Interviewer: The target is a flavodoxin-like domain-containing protein from Bacillota: MKIAIVFSSNTGNTEYLAQGIKEVVRKNDLVYFGKFQEGIDADLYFVGSWTDKGCCSEEIKSLLSSLKNKKIAYFQTAGFGGSQAYFKRLLDTVMKLIDSSNEFLGSYFCQGRMPDSVKNRYLMMLEKNPNDERILASLDNFEKAKSHPDFDDLKRIKEWAHSMIDTL

The starting design is a 67-residue minibinder: QIEDLSPEDREKFELAMAKFVDTMADAGEAGDDAGMARFMDKHFDLQEKYSDDFDKLPEAVDELLQQ

The two are predicted to dock like this:
């Protein structure tokens, strides 16, 4: 079985998870690990992305649209956590990009840390409006996201990756 | 006032806030501080506009993101 792990990552959140999946995949099965490029040829694709405007990144859109008659296990990080409805909405959007010829094996979503510039912007807004509930909730989410993906997330994605391979 | 929303309306508000959070993260990763400020202003304007109709807020945020 030829297995590729293809991901898009800016702050390292998605790459951290991808490294965990790589540890589960047998060396002789792993034919690719890295960012999207043309010419990857595998049977099973672990495809990972950060959240870009409610969807996967543009390079992952390109990868997904190119895949035909393949097995796909999808994973994604998002800055907002604590809402399975949100993760389901993200997945539903990405599923529209996956041609029906592919076999979708499953998905894994978790929260991931955001750049400090986001927090700095929230703090600037709080100087103007100290009790704005929306900004305070956004800061609370930022602080919760700061430790993610954590070791428990890594453990869970490894278990998930193992289960995806076992369905073969 | 968030805690006063019905479970249904709270979910829709959380979806809109989730889109806001991840758009801010996107702009932060790109180093686009001006884009963050513009998006934040427009998003809060949408929340005010749809404060009595949370069914439409997630769609309005989606339309903002398409621009």
């Amino acid at each position: 079985m030829k297995i590729a792990i293809v991901f898009s990552s800016n702050t390292g959140n998605t790459e951290y998870l991808a490294q965990g999946i790589k540890e589960v995949v047998r060396k002789n099965d792993l034919v690719y690990f890295g960012k999207f490029q043309e010419g990857i040829d595998a049977d099973l694709y672990f495809v990972g992305s950060w959240t870009d405007k409610g969807c996967c990144s543009e390079e992952i859109k390109s990868l997904l649209s190119s895949l035909k008659n393949k097995k796909i296990a999808y994973f994604q990080t998002a800055g907002f956590g604590g809402s399975q409805a949100y993760f389901k909405r993200l997945l539903d959007t990405v599923m529209k990009l996956i041609d029906s010829s592919n076999e979708f094996l499953g998905s894994y979503f978790c929260q991931g840390r955001m750049p400090d510039s986001v927090k700095n912007r929230y703090l600037m807004m709080l100087e103007k409006n100290p009790n704005d509930e929306r900004i305070l909730a956004s800061l609370d989410n930022f602080e919760k996201a700061k430790s993610h993906p954590d070791f428990d997330d890594l453990k869970r994605i490894k278990e998930w990756a193992h289960s995806m391979i076992d369905t073969l | 006032q968030i805690e006063d929303l019905s479970p249904e309306d709270r979910e829709k508000f959380e979806l809109a806030m989730a889109k806001f959070v991840d758009t801010m993260a996107d702009a932060g990763e790109a180093g686009d501080d001006a884009g963050m400020a513009r998006f934040m202003d427009k998003h809060f304007d949408l929340q005010e506009k749809y404060s009595d109709d949370f069914d439409k807020l997630p769609e309005a945020v989606d339309e903002l993101l398409q621009q």

Where do they meet?

Designer: Binder helix 1 lies across target loop residues T51, G79, F80 and M114 and the helix bearing Y86 and R89. Helix 2 meets target R121, Y122 and R134, while helix 3 passes near target K53. All structures and outcomes here are computed, not measured, and real binding may differ. Each variant is compared with the parent, the best design so far.

Interviewer: Binder D22 hydrogen-bonds to target Y86 and the G79 backbone, while binder L65 grazes target K53. Could D22->Y/L65->D give a tighter hold?

Designer: No, the predicted hold stays similar. The binder shifts, Y22 rests against target F80 and Y86, and D65 has no steady partner. New packing may offset the lost hydrogen bonds. The parent stays.

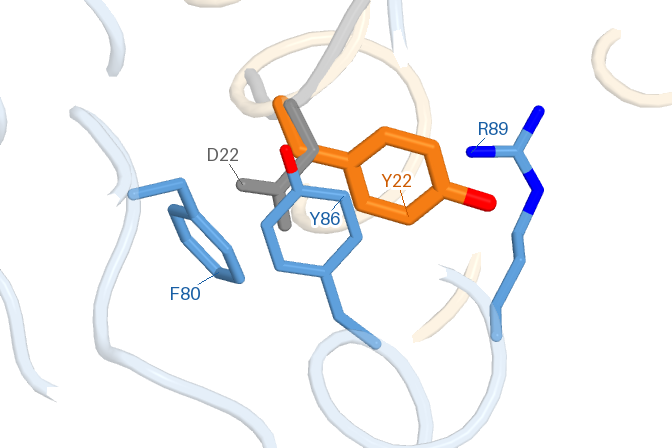
D22->Y with target F80, Y86 and R89 in blue, the old side chain gray and the new orange, with the old binder laid onto the new pose. Dashes in these pictures mark polar contacts in a single prediction; the text goes by what most predictions agree on, which may be fewer bonds.

Interviewer: M17, in binder helix 1, leans on target R134. Does M17->D retain, exceed or fall short of the parent's binding?

Designer: It is predicted to fall short. No reliable pose emerges, so I can only infer that a short, charged side chain replaces methionine's packing poorly.

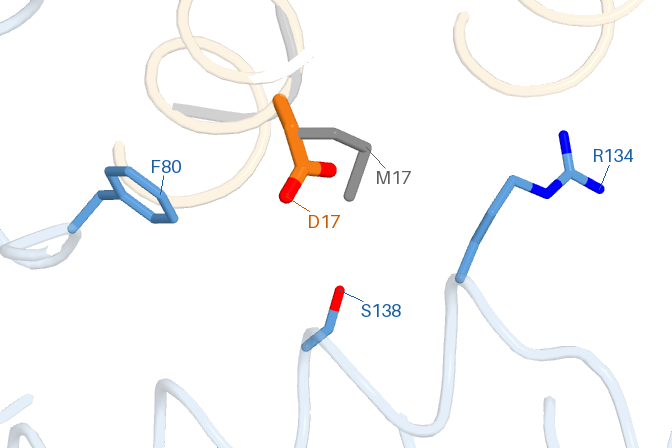
M17->D with target F80, R134 and S138.

Interviewer: Along that helix, G28 skims target P115, S117 and V118. Would you keep or drop M17->G/G28->I?

Designer: Drop it; predicted binding suffers, and the pose is uncertain. Glycine may cost packing and helix stability, or isoleucine may crowd the target.

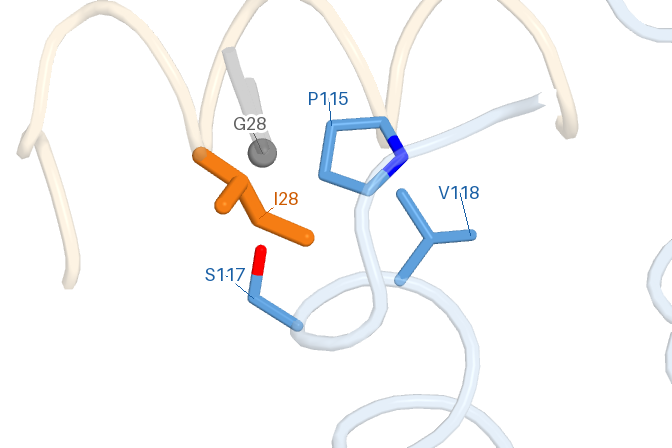
G28->I with target P115, S117 and V118.

Interviewer: L65, in binder helix 3, only brushes target K53. How should L65->I rank?

Designer: Far above the parent in predicted binding, so it becomes the new parent. I65 packs against target K53, and binder Q66 hydrogen-bonds to that lysine's backbone. Isoleucine's branching may seat the helix end better against the loop.

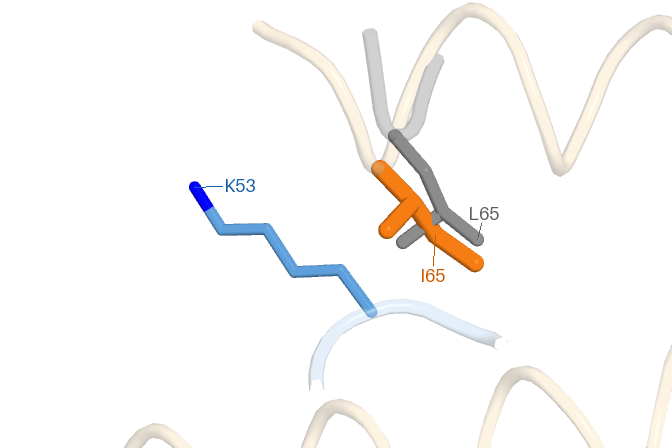
L65->I with target K53.

Interviewer: Binder K19 sits near the like-charged target R89, and binder F20 touches target Y122. Could K19->R/F20->Y tighten the hold?

Designer: No, the modelled hold is much looser. R19 reaches target Y86 but remains near R89, and Y20 hydrogen-bonds to target S138. Binder M40 loses target R121, but the contacts don't readily explain so large a fall.

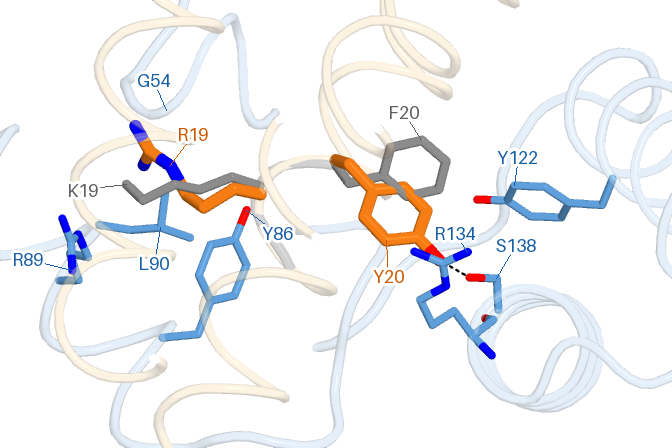
K19->R/F20->Y with target G54, Y86, R89, L90, Y122, R134 and S138.

Interviewer: In helix 1, L15 contacts target Y86 and R89, and A18 contacts target F80 and Y86. Does L15->I/A18->G match, exceed or fall short of the parent?

Designer: It exceeds the parent's predicted binding, and both edits carry forward. I15 meets target A85 and R89, and the G18 backbone hydrogen-bonds to target Y86. Binder E14 gains target S83, and binder M17 moves from target R134 to F80. The helix may settle closer, though neither edit can be credited alone.

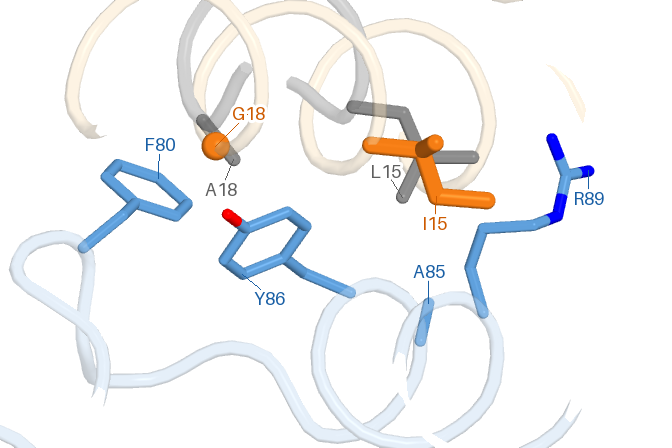
L15->I/A18->G with target F80, A85, Y86 and R89.

Interviewer: Binder D22 still bonds to target G79 and Y86, while D41, in helix 2, grazes target M125. Keep or drop D22->A/D41->L?

Designer: Drop it; computed binding suffers badly. The pose shifts, A22 touches target F80 and Y86, and L41 finds no lasting contact. Losing aspartate's hydrogen bonds is a plausible cause, although the earlier tyrosine variant tolerated that, perhaps through packing that alanine cannot supply.

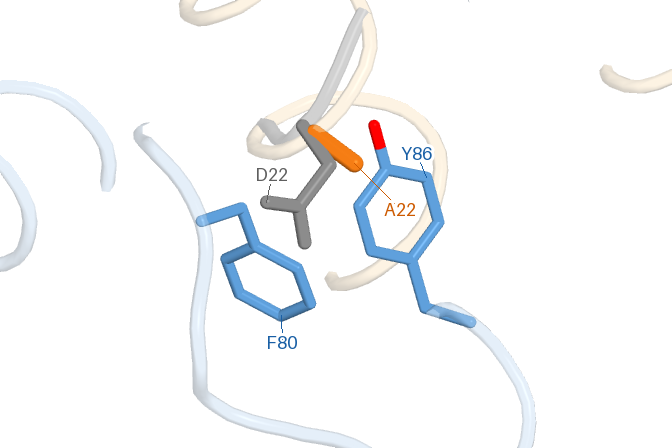
D22->A with target F80 and Y86, the old binder laid onto the new pose.

Interviewer: Binder E11 rests on target A85, and the binder's G18 backbone bonds to target Y86. Where does E11->F/G18->Y rank?

Designer: Far below the parent in the prediction, with no dependable pose. I suspect tyrosine lacks room at position 18, but F11 could contribute.

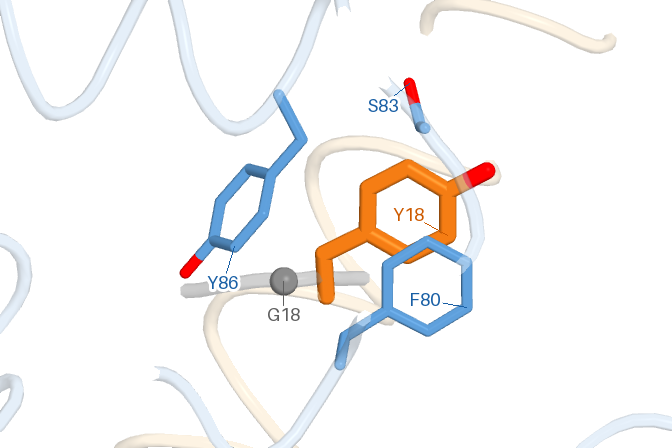
G18->Y with target F80, S83 and Y86.

Interviewer: Binder G28 lightly touches target P115, S117 and V118, and binder D33 just reaches target R121. Could G28->N/D33->G give a tighter hold?

Designer: No, a much looser one is expected. N28 hydrogen-bonds to target S117 and G33 stays near target R121, but binder M24 and E29 lose target V118 and P115, respectively. Asparagine may displace its neighbours, or glycine may destabilize helix 2.

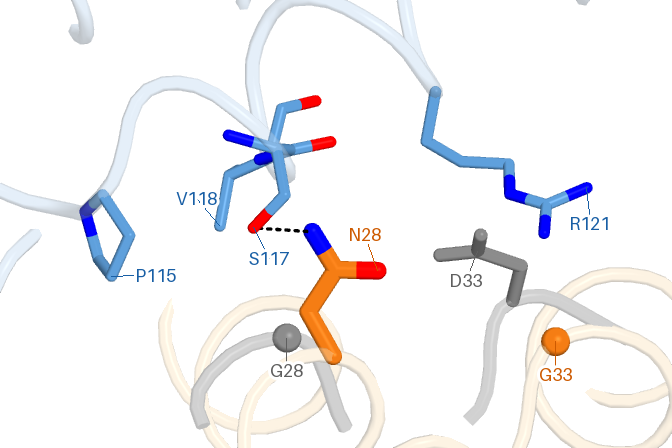
G28->N/D33->G with target P115, S117, V118 and R121.

Interviewer: In helix 2, D41 skims target M125 and F44 lies against target R134 and I135. Does D41->S/F44->I retain, exceed or fall short of the parent's binding?

Designer: Predicted binding falls short. S41 has no steady contact, and I44 scarcely reaches target M125 and R134. Reduced packing at position 44 may be responsible.

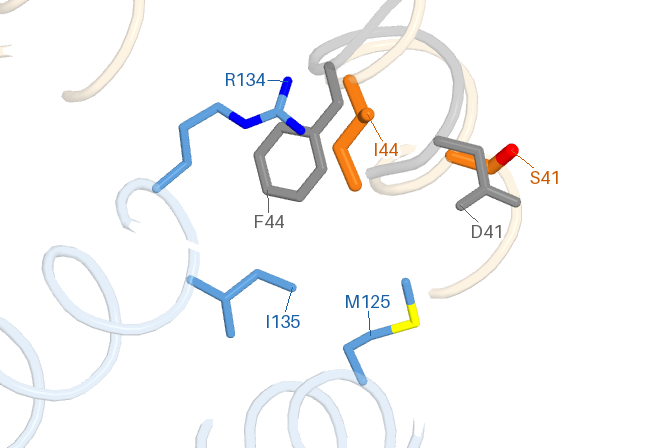
D41->S/F44->I with target M125, R134 and I135.

Interviewer: Binder D26 bonds to the target's K53 backbone but sits near its acidic D52. P58, in helix 3, grazes target R89. Keep or drop D26->N/P58->I?

Designer: Keep it; predicted binding improves, making this the parent. N26 packs against target W50 and hydrogen-bonds to the T51 backbone, while I58 still only grazes target R89. A neutral amide plausibly relieves repulsion, though the edits aren't tested separately.

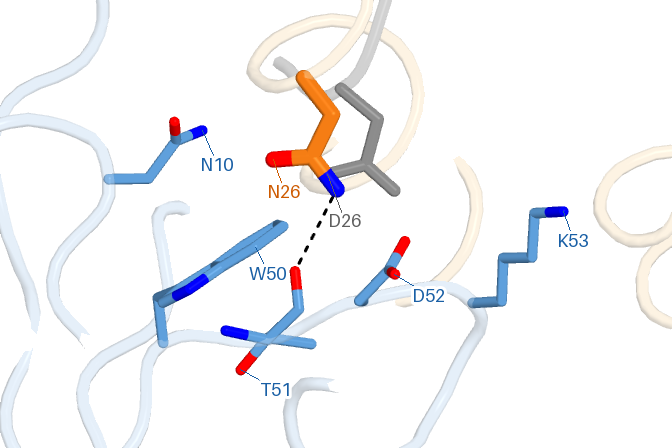
D26->N with target N10, W50, T51, D52 and K53.

Interviewer: Binder T23 has no stable target contact, and D41 hardly meets target M125. How does T23->S/D41->T rank?

Designer: Level in predicted binding, so the parent stays. Neither new residue engages the target steadily, which probably explains the tolerance.

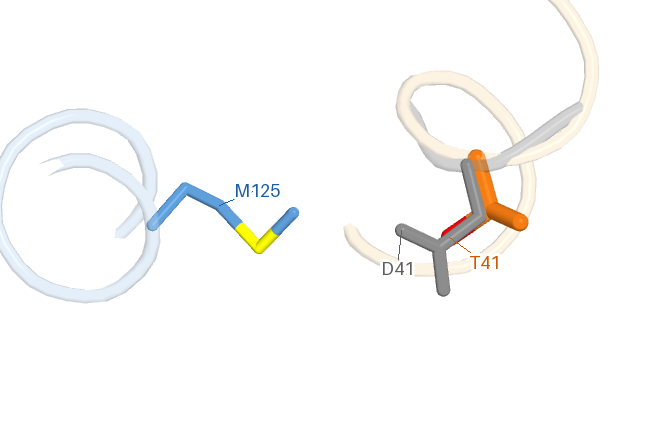
D41->T with target M125.

Interviewer: Binder F44 contacts target R134 and I135. Could F44->Q tighten the hold?

Designer: No, the modelled hold stays similar. Q44 lies along target R134 and hydrogen-bonds to it, perhaps compensating for the missing ring. The parent keeps F44.

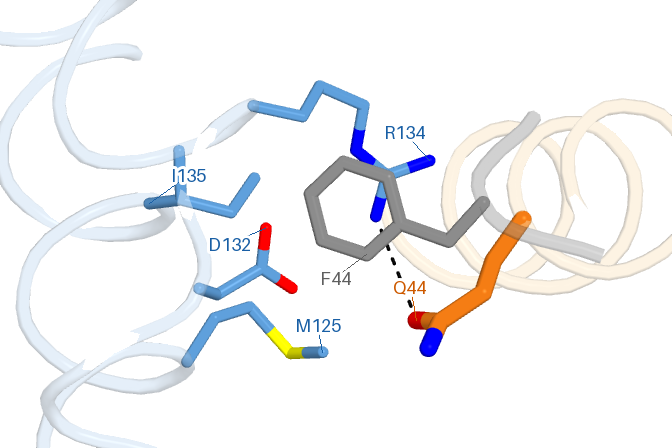
F44->Q with target M125, D132, R134 and I135.

Interviewer: Besides its hydrogen bonds, binder D22 touches target T51 and A78. Does D22->Y/F44->W, which also changes the ring beside target R134, retain, exceed or fall short of the parent's binding?

Designer: It falls far short in the prediction. Y22 bonds to target D52 and the K53 backbone instead, and binder N26 loses target W50 and T51. W44 keeps the old contacts and adds target D132. Tyrosine may disrupt the arrangement around N26, which the starting design lacks, but tryptophan could share the blame.

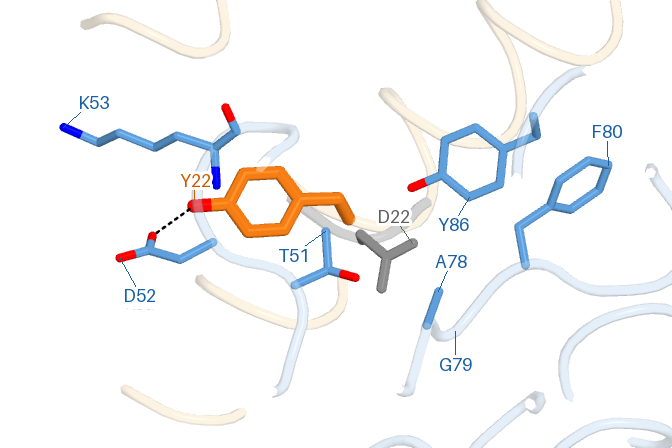
D22->Y with target T51, D52, K53, A78, G79, F80 and Y86.

Interviewer: At that same contact with target R134 and I135, would you keep or drop F44->M?

Designer: Either way; predicted binding hardly shifts, and the parent stands. M44 rests on target I135, suggesting that a long, flexible side chain can replace the ring.

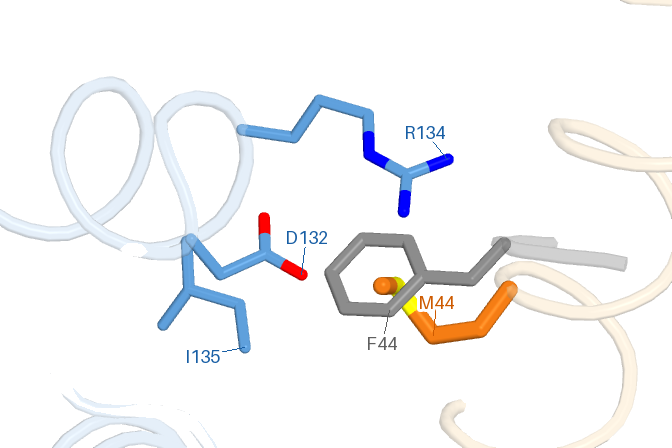
F44->M with target D132, R134 and I135.

Interviewer: Binder E14 hydrogen-bonds to target S83, and binder I15 meets target A85 and R89. How does E14->Y/I15->V rank?

Designer: Level with the parent as computed, so neither carries forward. Y14 packs against target F80 and S83, possibly offsetting the lost bond, and V15 keeps isoleucine's partners.

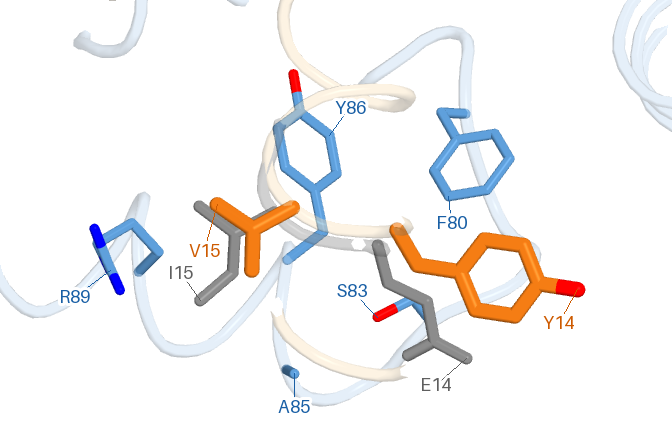
E14->Y/I15->V with target F80, S83, A85, Y86 and R89.

Interviewer: With I15 on target A85 and R89, and E29, late in helix 1, on target T11, could I15->L/E29->Y give a tighter hold?

Designer: No, the predicted hold is far looser. L15 adds target Y86, while Y29 adds target N10 and P115 and bonds to the R113 backbone. The rigid ring may fit awkwardly, or leucine may undo part of the earlier gain; the contacts don't settle it.

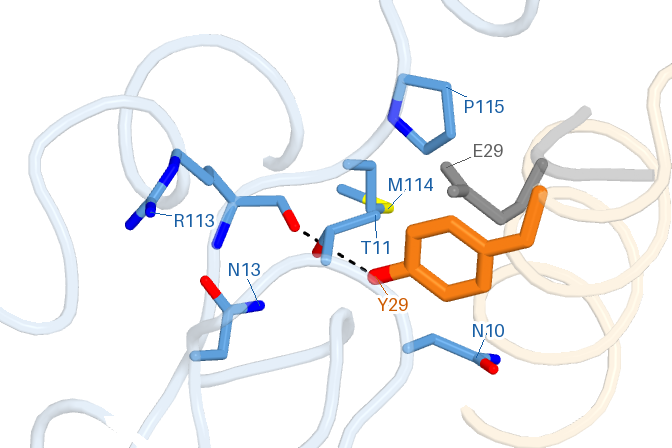
E29->Y with target N10, T11, N13, R113, M114 and P115.

Interviewer: Does E29->M alone, at that contact with target T11, retain, exceed or fall short of the parent's binding?

Designer: It is expected to retain it. M29 touches target N10, T11, W50 and P115, so the charge seems dispensable, yet extra contacts bring no clear gain. E29 stays.

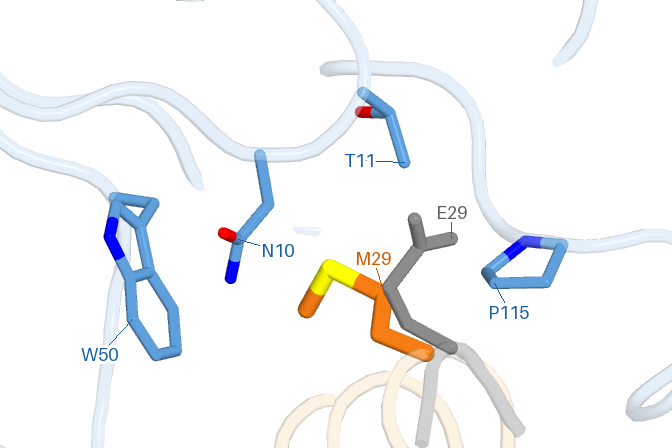
E29->M with target N10, T11, W50 and P115.

Interviewer: Binder G18 bonds through its backbone to target Y86, and binder M24 lies against target R121 and Y122. Keep or drop G18->F/M24->L?

Designer: Drop it; predicted binding suffers greatly. F18 keeps the bond and contacts target F80, S83 and Y86, but binder E14 loses target S83. L24 trades target R121 for V118. Bulk at position 18 is again a suspect, though never isolated.

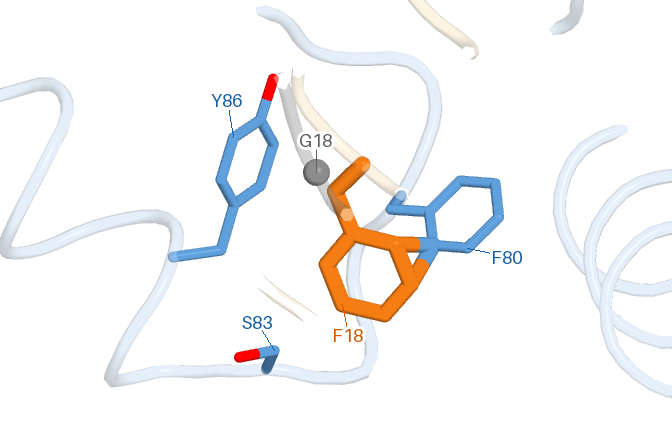
G18->F with target F80, S83 and Y86.

Interviewer: Which design comes out best?

Designer: The one carrying L15->I/A18->G/D26->N/P58->I/L65->I, with a confidently modelled interface and far better predicted binding than the start: QIEDLSPEDREKFEIAMGKFVDTMANAGEAGDDAGMARFMDKHFDLQEKYSDDFDKLIEAVDELIQQ

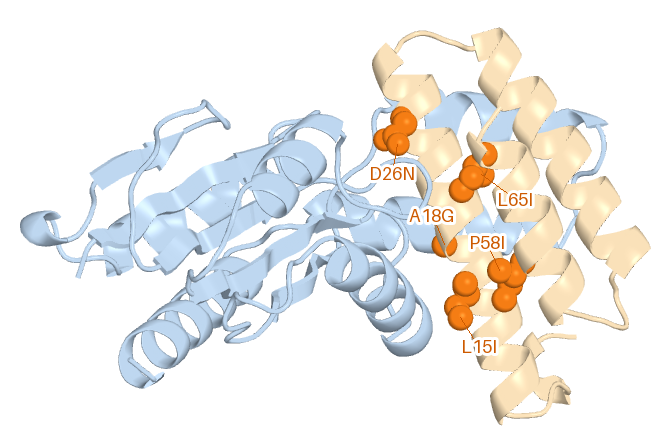
The final complex, with the target pale blue, the binder pale orange and side chains that differ from the start as orange spheres.

Interviewer: What does this target want from a binder?

Designer: The predictions favor a close-fitting helix 1: a beta-branched residue at 15, glycine at 18 beside target Y86, and nonpolar M17, V21 and A25 over target F80 and M114. They favor aspartate at 22, bonding to target G79 and Y86, and a neutral amide at 26 near target D52. In helix 2, M36 and M40 cover the target's R121 and Y122 region, while position 44 accepts phenylalanine, methionine or glutamine. Isoleucine at 65, against target K53, is the clearest single gain.

They disfavor aspartate at 17. With less certainty, because the edits come in pairs, they also disfavor glycine at 17, rings at 18, larger residues at 28, tyrosine at 29, and replacing D22 in the improved designs. Added contacts alone are a poor guide, since several variants gain them while losing predicted binding.